Scientist: The starting design is a minibinder of 89 residues against 38.7k from Cnaphalocrocis medinalis granulovirus.

Target: MCCYTNRLIVFIKPRIGNKTQLHYVTGETKEEFNICKNLYVNLEIVFDNNELLSSSHSPQEIIDIFNKNLSQIEYVTNNCVIVNDYYENVKQTIINVINNIII

Starting design: ENEARITASKNEFTLEFRWESGGGEREVKIKIKRIESEYASPDKSEYEIRIIFYREGKPTKEYGPVFVDMTPEEVKERLEKVAELLENQ

The two are predicted to dock like this:
Amino acid sequence: MCCYTNRLIVFIKPRIGNKTQLHYVTGETKEEFNICKNLYVNLEIVFDNNELLSSSHSPQEIIDIFNKNLSQIEYVTNNCVIVNDYYENVKQTIINVINNIII
Amino acid sequence: ENEARITASKNEFTLEFRWESGGGEREVKIKIKRIESEYASPDKSEYEIRIIFYREGKPTKEYGPVFVDMTPEEVKERLEKVAELLENQ
Repeated sequence: MCCYTNRLIVFIKPRIGNKTQLHYVTGETKEEFNICKNLYVNLEIVFDNNELLSSSHSPQEIIDIFNKNLSQIEYVTNNCVIVNDYYENVKQTIINVINNIII
Repeated sequence: ENEARITASKNEFTLEFRWESGGGEREVKIKIKRIESEYASPDKSEYEIRIIFYREGKPTKEYGPVFVDMTPEEVKERLEKVAELLENQ
């Protein structure tokens, strides 16, 4: 059984038209996580919960909090969202949410 | 016969791999397409990555579109790395 069930990595990239792409990588299985991580290696990581060993939030709960704090989200898939906002604003929002998550 | 199949053309790279896990057949298909972009880095192109996982011939999960700036050599390198991971699992 895979032991990646609590892992979440969030990748960020500026996009055309003053938009920002966020990619949420969770590790439901080992192969899914490793494939995504290797394909996305050139993208900037804005959040990696490797240090949250006993978090009271699941990866999906954390994603839901991020999405709730971002304005004008376009849901492309359940693991890829486009935010109609500048990269700097989106990144700062993610950082602010991270700073407010209860340990 | 667990060998990844990688194809490459001017604007598209693919990887297909099938394996057995949990008493059933699994498959992954990765497609990476070069797209026209005004915002790609000077020495790179923007690529659209899509990943589909299958169990017993049925799609079970899709990742992407994910946009990544790469050279064609980097695309090939990333797919070869993924192939190695899949073949050695």

How does it sit?

Colleague: Every structure and outcome here is a model's prediction, plausible but untested by experiment. Binder I30, I49, I51, F53, V82 and L86 cover a target helix around I35 and L39. Binder strands 5 and 6 run past target N79, Y40, H23 and Q21. Binder E46 forms salt bridges with target K13 and R15, and binder D69 also pairs with that lysine.

Scientist: What does Y39F+G64H do to the binder?

Colleague: Predicted binding is reduced. Binder F39 still rests on target I16, and H64, in another loop, only grazes target T77, N78 and N79. Binder E62 loses its backbone hydrogen bond to target N79, perhaps because replacing glycine disturbs the neighbouring strand.

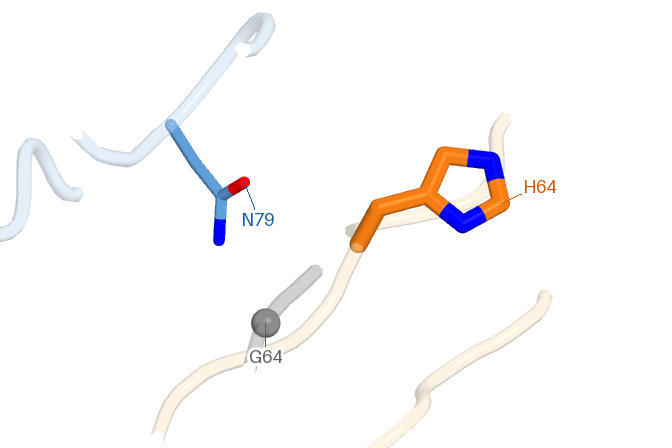
G64H beside target N79, with the old side chain gray, the new one orange and target residues blue. These views use one predicted model apiece and draw its polar contacts as dashes; the description keeps to bonds found in a majority of the models.

Scientist: And E46R+Q89F?

Colleague: This mutant is inferior by the score. Binder F89 gains packing against target E31 and I35, but reversing the charge on strand 4 removes the salt bridges to target K13 and R15, which probably costs more.

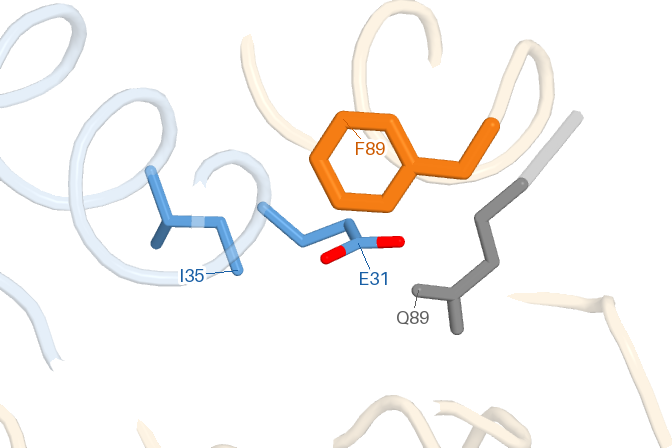
Q89F beside target E31 and I35.

Scientist: What about Y39D alone?

Colleague: Predicted affinity is higher, and this becomes the working design. The loop tyrosine simply leaned on target I16. Aspartate keeps that contact, hydrogen bonds to the same residue's backbone and forms a salt bridge with target R15. An acid seems to suit this basic patch.

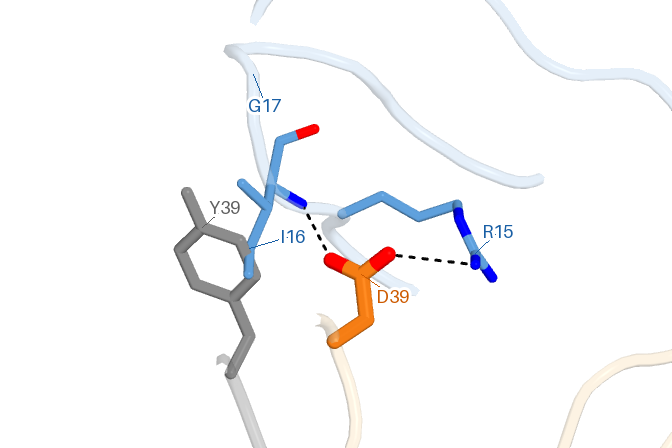
Y39D with target R15, I16 and G17.

Scientist: How does D39L+V66I compare?

Colleague: Predicted binding is essentially unchanged, so D39 stays. Leucine gives up the aspartate's contacts, while isoleucine on strand 6 reaches target L43 as well as H23 and Y40. The effects may cancel.

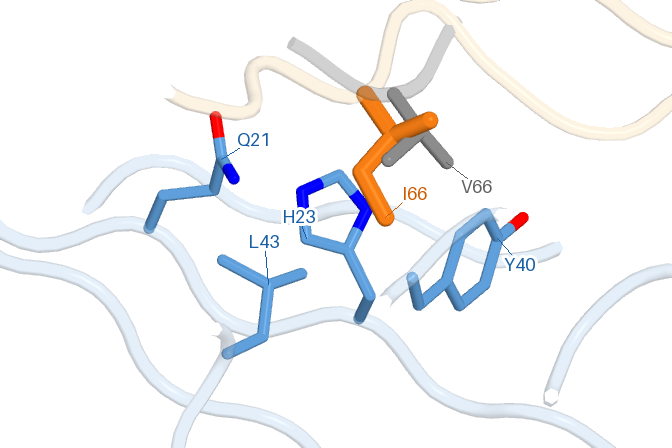
V66I among target Q21, H23, Y40 and L43.

Scientist: What happens with K44R+V82Q?

Colleague: Predicted affinity is lower. Binder loop position 44 hardly engages either way. In the binder helix, V82 sat against target I35 and L39, which glutamine only brushes, suggesting that a polar group fits poorly there. Binder D39 also loses hold of target I16.

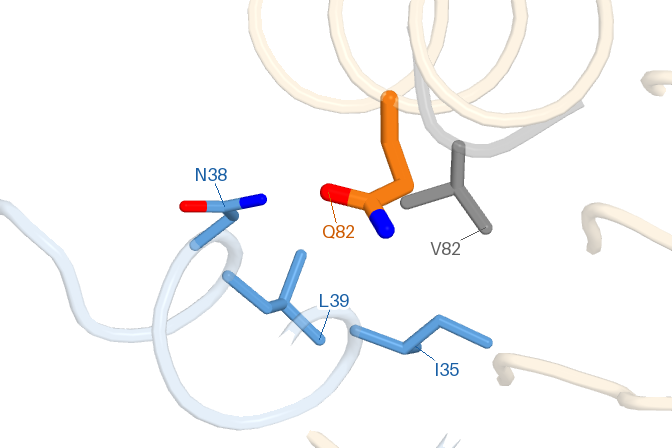
V82Q facing target I35, N38 and L39.

Scientist: And D69A+L85Y?

Colleague: By the score, it is inferior. Tyrosine on the binder helix keeps leucine's contact with target N34, hydrogen bonds to it and reaches target I35. Alanine on strand 6, however, loses the salt bridge to target K13 and a backbone bond to target N42, possibly outweighing that gain.

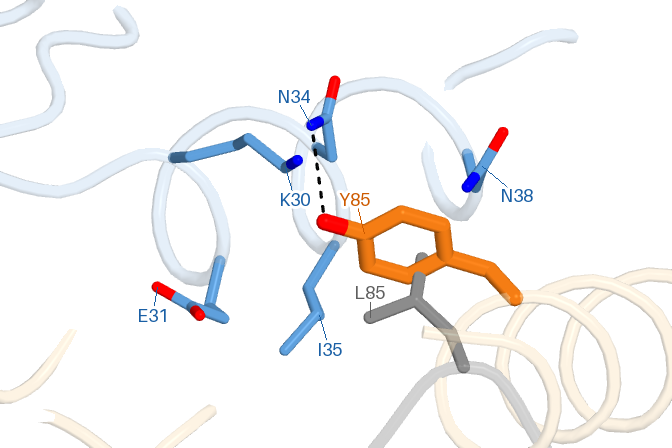
L85Y with target K30, E31, N34, I35 and N38.

Scientist: What comes of F67Q+L79Q?

Colleague: It reduces predicted binding. Binder position 67, on strand 6, trades packing and a backbone bond with target Q21 for a hydrogen bond to target R15. Binder L79 only skimmed target L39, so any cost of that helix change may lie within the binder's fold.

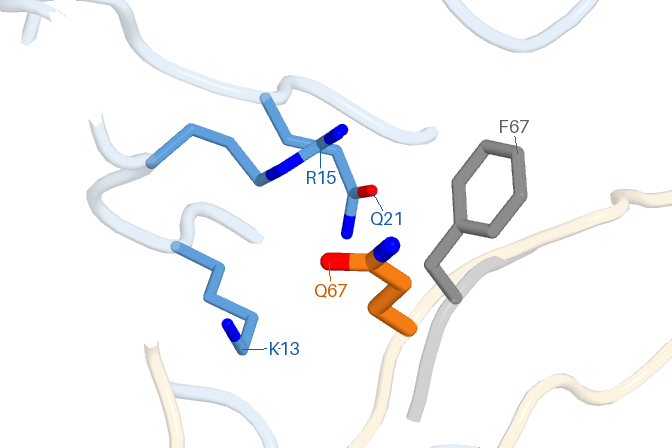
F67Q near target K13, R15 and Q21.

Scientist: How about E62K+E74L?

Colleague: Predicted affinity is about the same. Binder position 62, on strand 5, loses its backbone bond to target N79, and helix position 74 remains at the fringe near target N42. The contacts don't explain why the loss is tolerated.

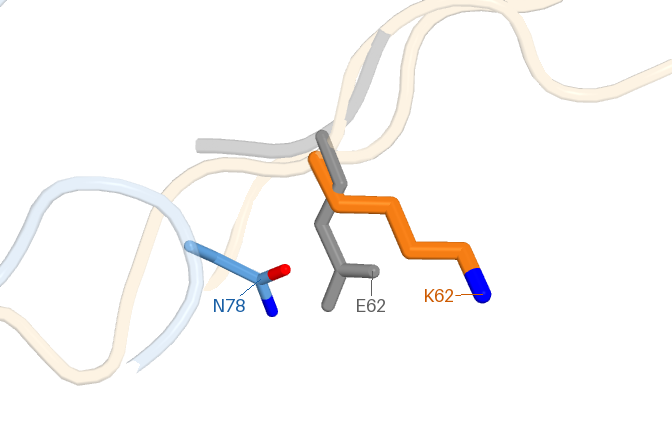
E62K beside target N78.

Scientist: And Y63K+D69S?

Colleague: The mutant is level with the working design by the score. Lysine on strand 5 keeps tyrosine's contact with target C36 but not with V25 or T26, and serine drops the salt bridge to target K13. New salt bridges from binder K61 to target E28 and E32 may compensate.

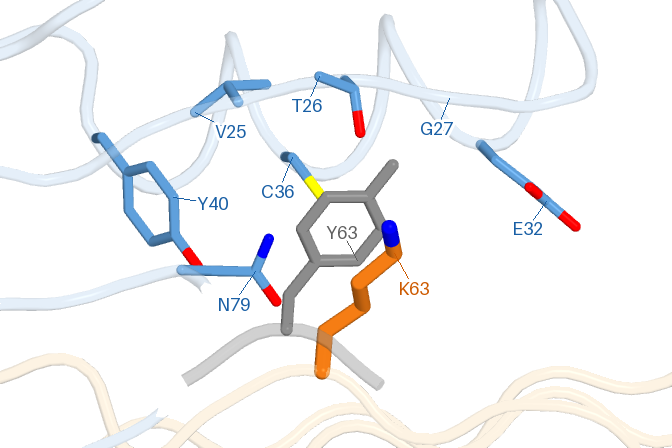
Y63K with target V25, T26, E32 and C36.

Scientist: What does G64N+V66Q give?

Colleague: Predicted binding is about unchanged, although the pose shifts. Binder N64 adds hydrogen bonds to target T77 and N78, while binder Q66 swaps packing on target H23 and Y40 for a bond to Q21. Lost packing on target L39 and Y40 elsewhere may offset these polar gains.

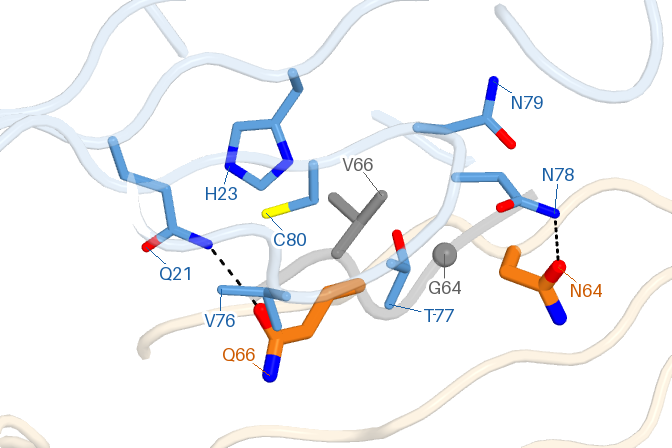
G64N+V66Q with target Q21, H23, T77, N78 and N79.

Scientist: And V66S+D69S?

Colleague: This pair is superior by the score and joins Y39D in the working design. Where valine lay against target H23 and Y40, binder S66 hydrogen bonds to Y40 and nestles against it and target C80. Binder S69 gives up the salt bridge to target K13, while binder F67 gains target Y75. A small hydroxyl plausibly suits position 66, though neither change appears alone.

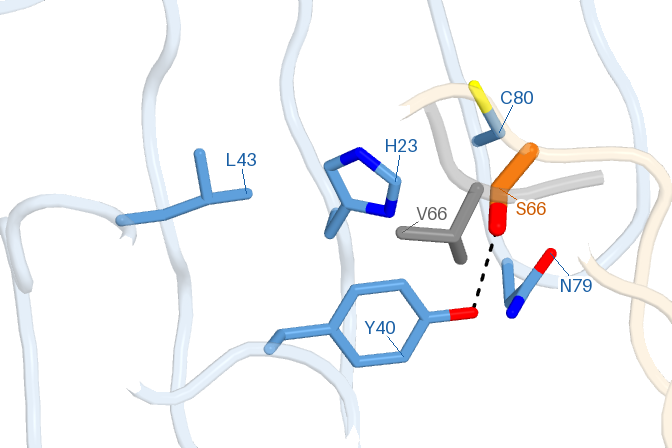
V66S among target H23, Y40, L43, N79 and C80.

Scientist: How does I30F+Y63H fare?

Colleague: It leaves predicted affinity much the same. Binder position 30, on strand 3, moves from target L39 to I35. Histidine adds hydrogen bonds to target Y40 and N79, but binder I49 and S66 stop packing against that tyrosine, so this looks like an even exchange.

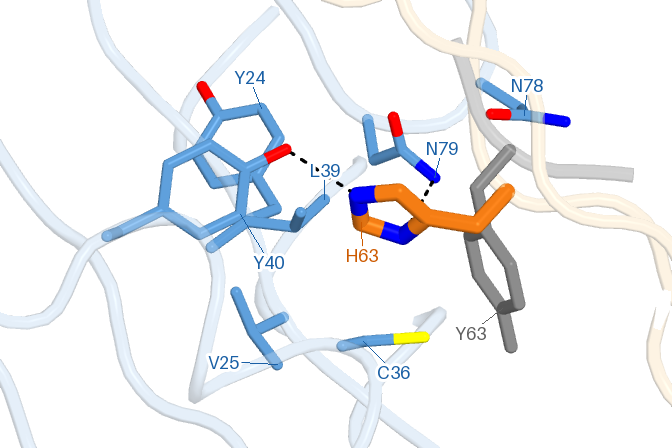
Y63H with target C36, Y40 and N79.

Scientist: What about G22D?

Colleague: Predicted binding is effectively unchanged. This binder loop position makes no lasting contact with the target as either residue.

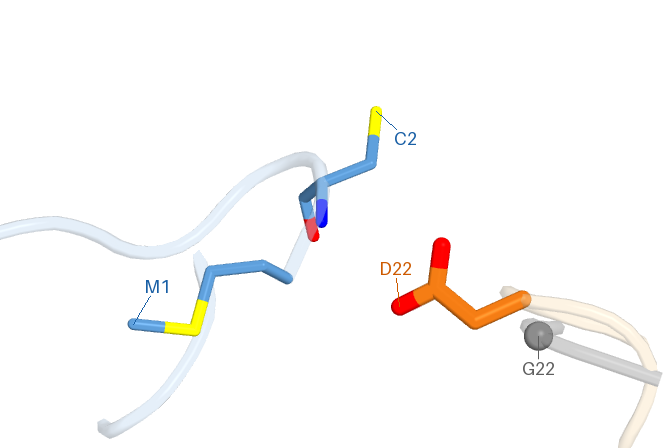
G22D shown with target M1 and C2.

Scientist: And S21P+I30P?

Colleague: The mutant has lower predicted affinity. Binder P21 loses a faint contact with target E31, and binder P30 still meets target L39. Both lie in strands, where proline's missing amide hydrogen and restricted backbone may distort the sheet.

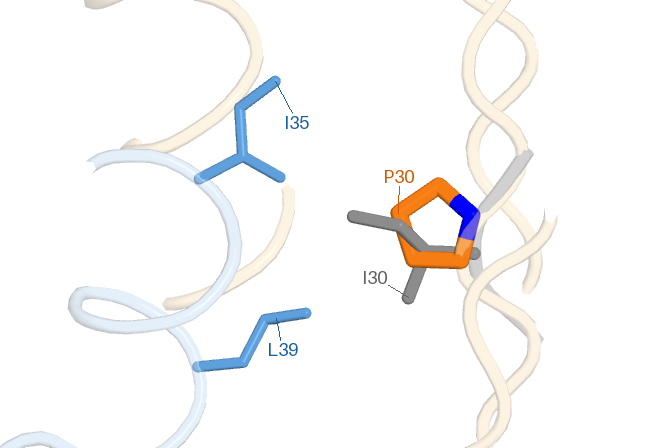
I30P facing target I35 and L39.

Scientist: What is the result of G64L+Q89N?

Colleague: Predicted binding is reduced. Leucine leans on target T77 but loses glycine's backbone bond to target N79, while the binder's terminal residue loses only a glancing contact with target E31. Asparagine at 64 kept that bond and was tolerated, so the backbone pairing may be what counts.

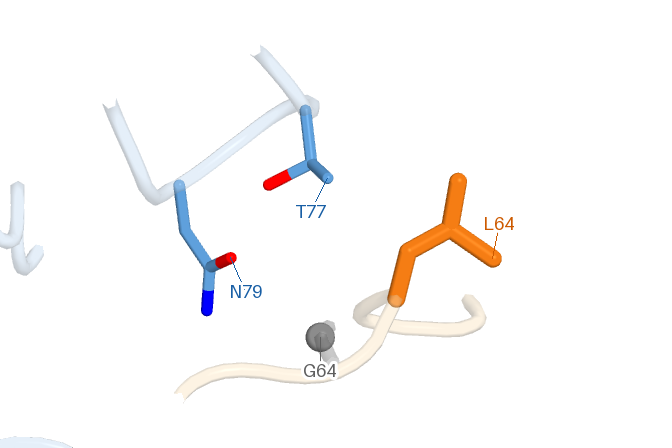
G64L beside target T77 and N79.

Scientist: How about Y63K+L85Y?

Colleague: Predicted binding is improved, and both changes enter the working design. Binder K63 exchanges packing on target C36 and N79 for a hydrogen bond to target T26. Binder Y85 spreads over target E31, N34 and I35 and hydrogen bonds to N34, which leucine merely rested on. Each change appeared earlier with another partner and brought no net gain, so the benefit seems to depend on context.

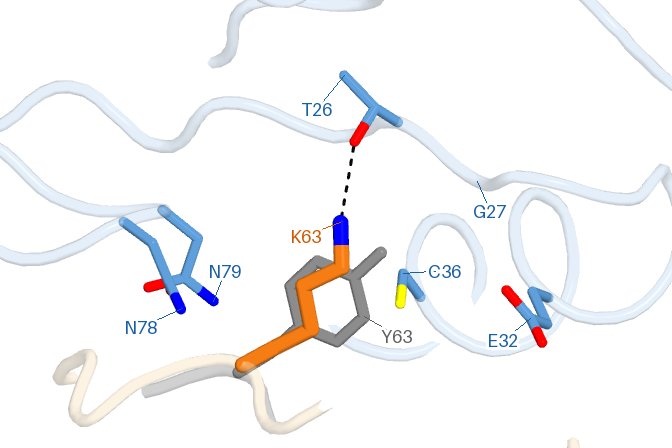
Y63K with target T26, E32, C36 and N79.

Scientist: And K81R?

Colleague: By the score it is about equal, so K81 stays. Lysine on the binder helix had no stable partner, whereas arginine hydrogen bonds to target N38 and touches target V41. The contacts don't show why this brings no benefit.

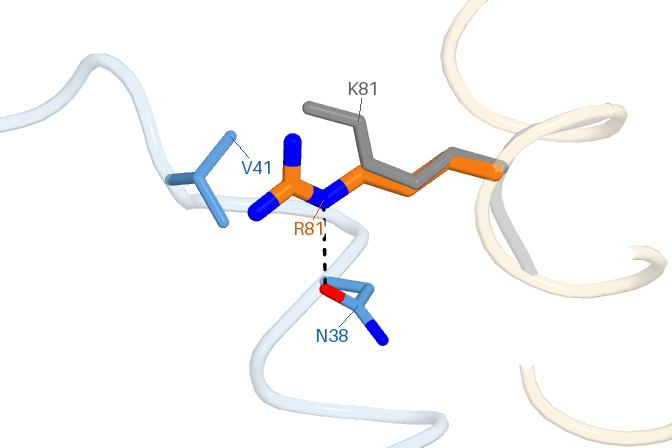
K81R near target N38 and V41.

Scientist: Which design is best overall?

Colleague: The one carrying Y39D+Y63K+V66S+D69S+L85Y, which is far superior to the start by the score and has a confidently predicted interface.

Final design: ENEARITASKNEFTLEFRWESGGGEREVKIKIKRIESEDASPDKSEYEIRIIFYREGKPTKEKGPSFVSMTPEEVKERLEKVAEYLENQ

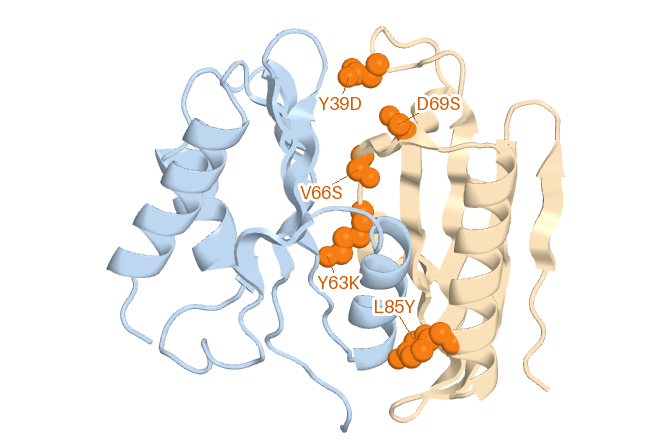
The final complex, with the target pale blue, the binder pale orange and side chains that differ from the start as orange spheres.

Scientist: So what does this target want from a binder?

Colleague: The predictions favor acids at binder positions 39 and 46, facing the target's K13 and R15 patch, although leucine at 39 is tolerated alongside V66I. They favor hydrophobic side chains at binder 30, 49, 51, 53, 82 and 86 over target I35, L39 and Y40, with tyrosine at 85 when lysine occupies 63. Along binder 62 to 67, they favor backbone hydrogen bonding, with glycine at 64, phenylalanine at 67, and serine at 66 accompanied by serine at 69.

The changes to avoid all come from paired mutants, so blame is less certain: a positive charge at binder 46, glutamine at 67 or 82, histidine or leucine at 64, alanine at 69, and proline within the strands.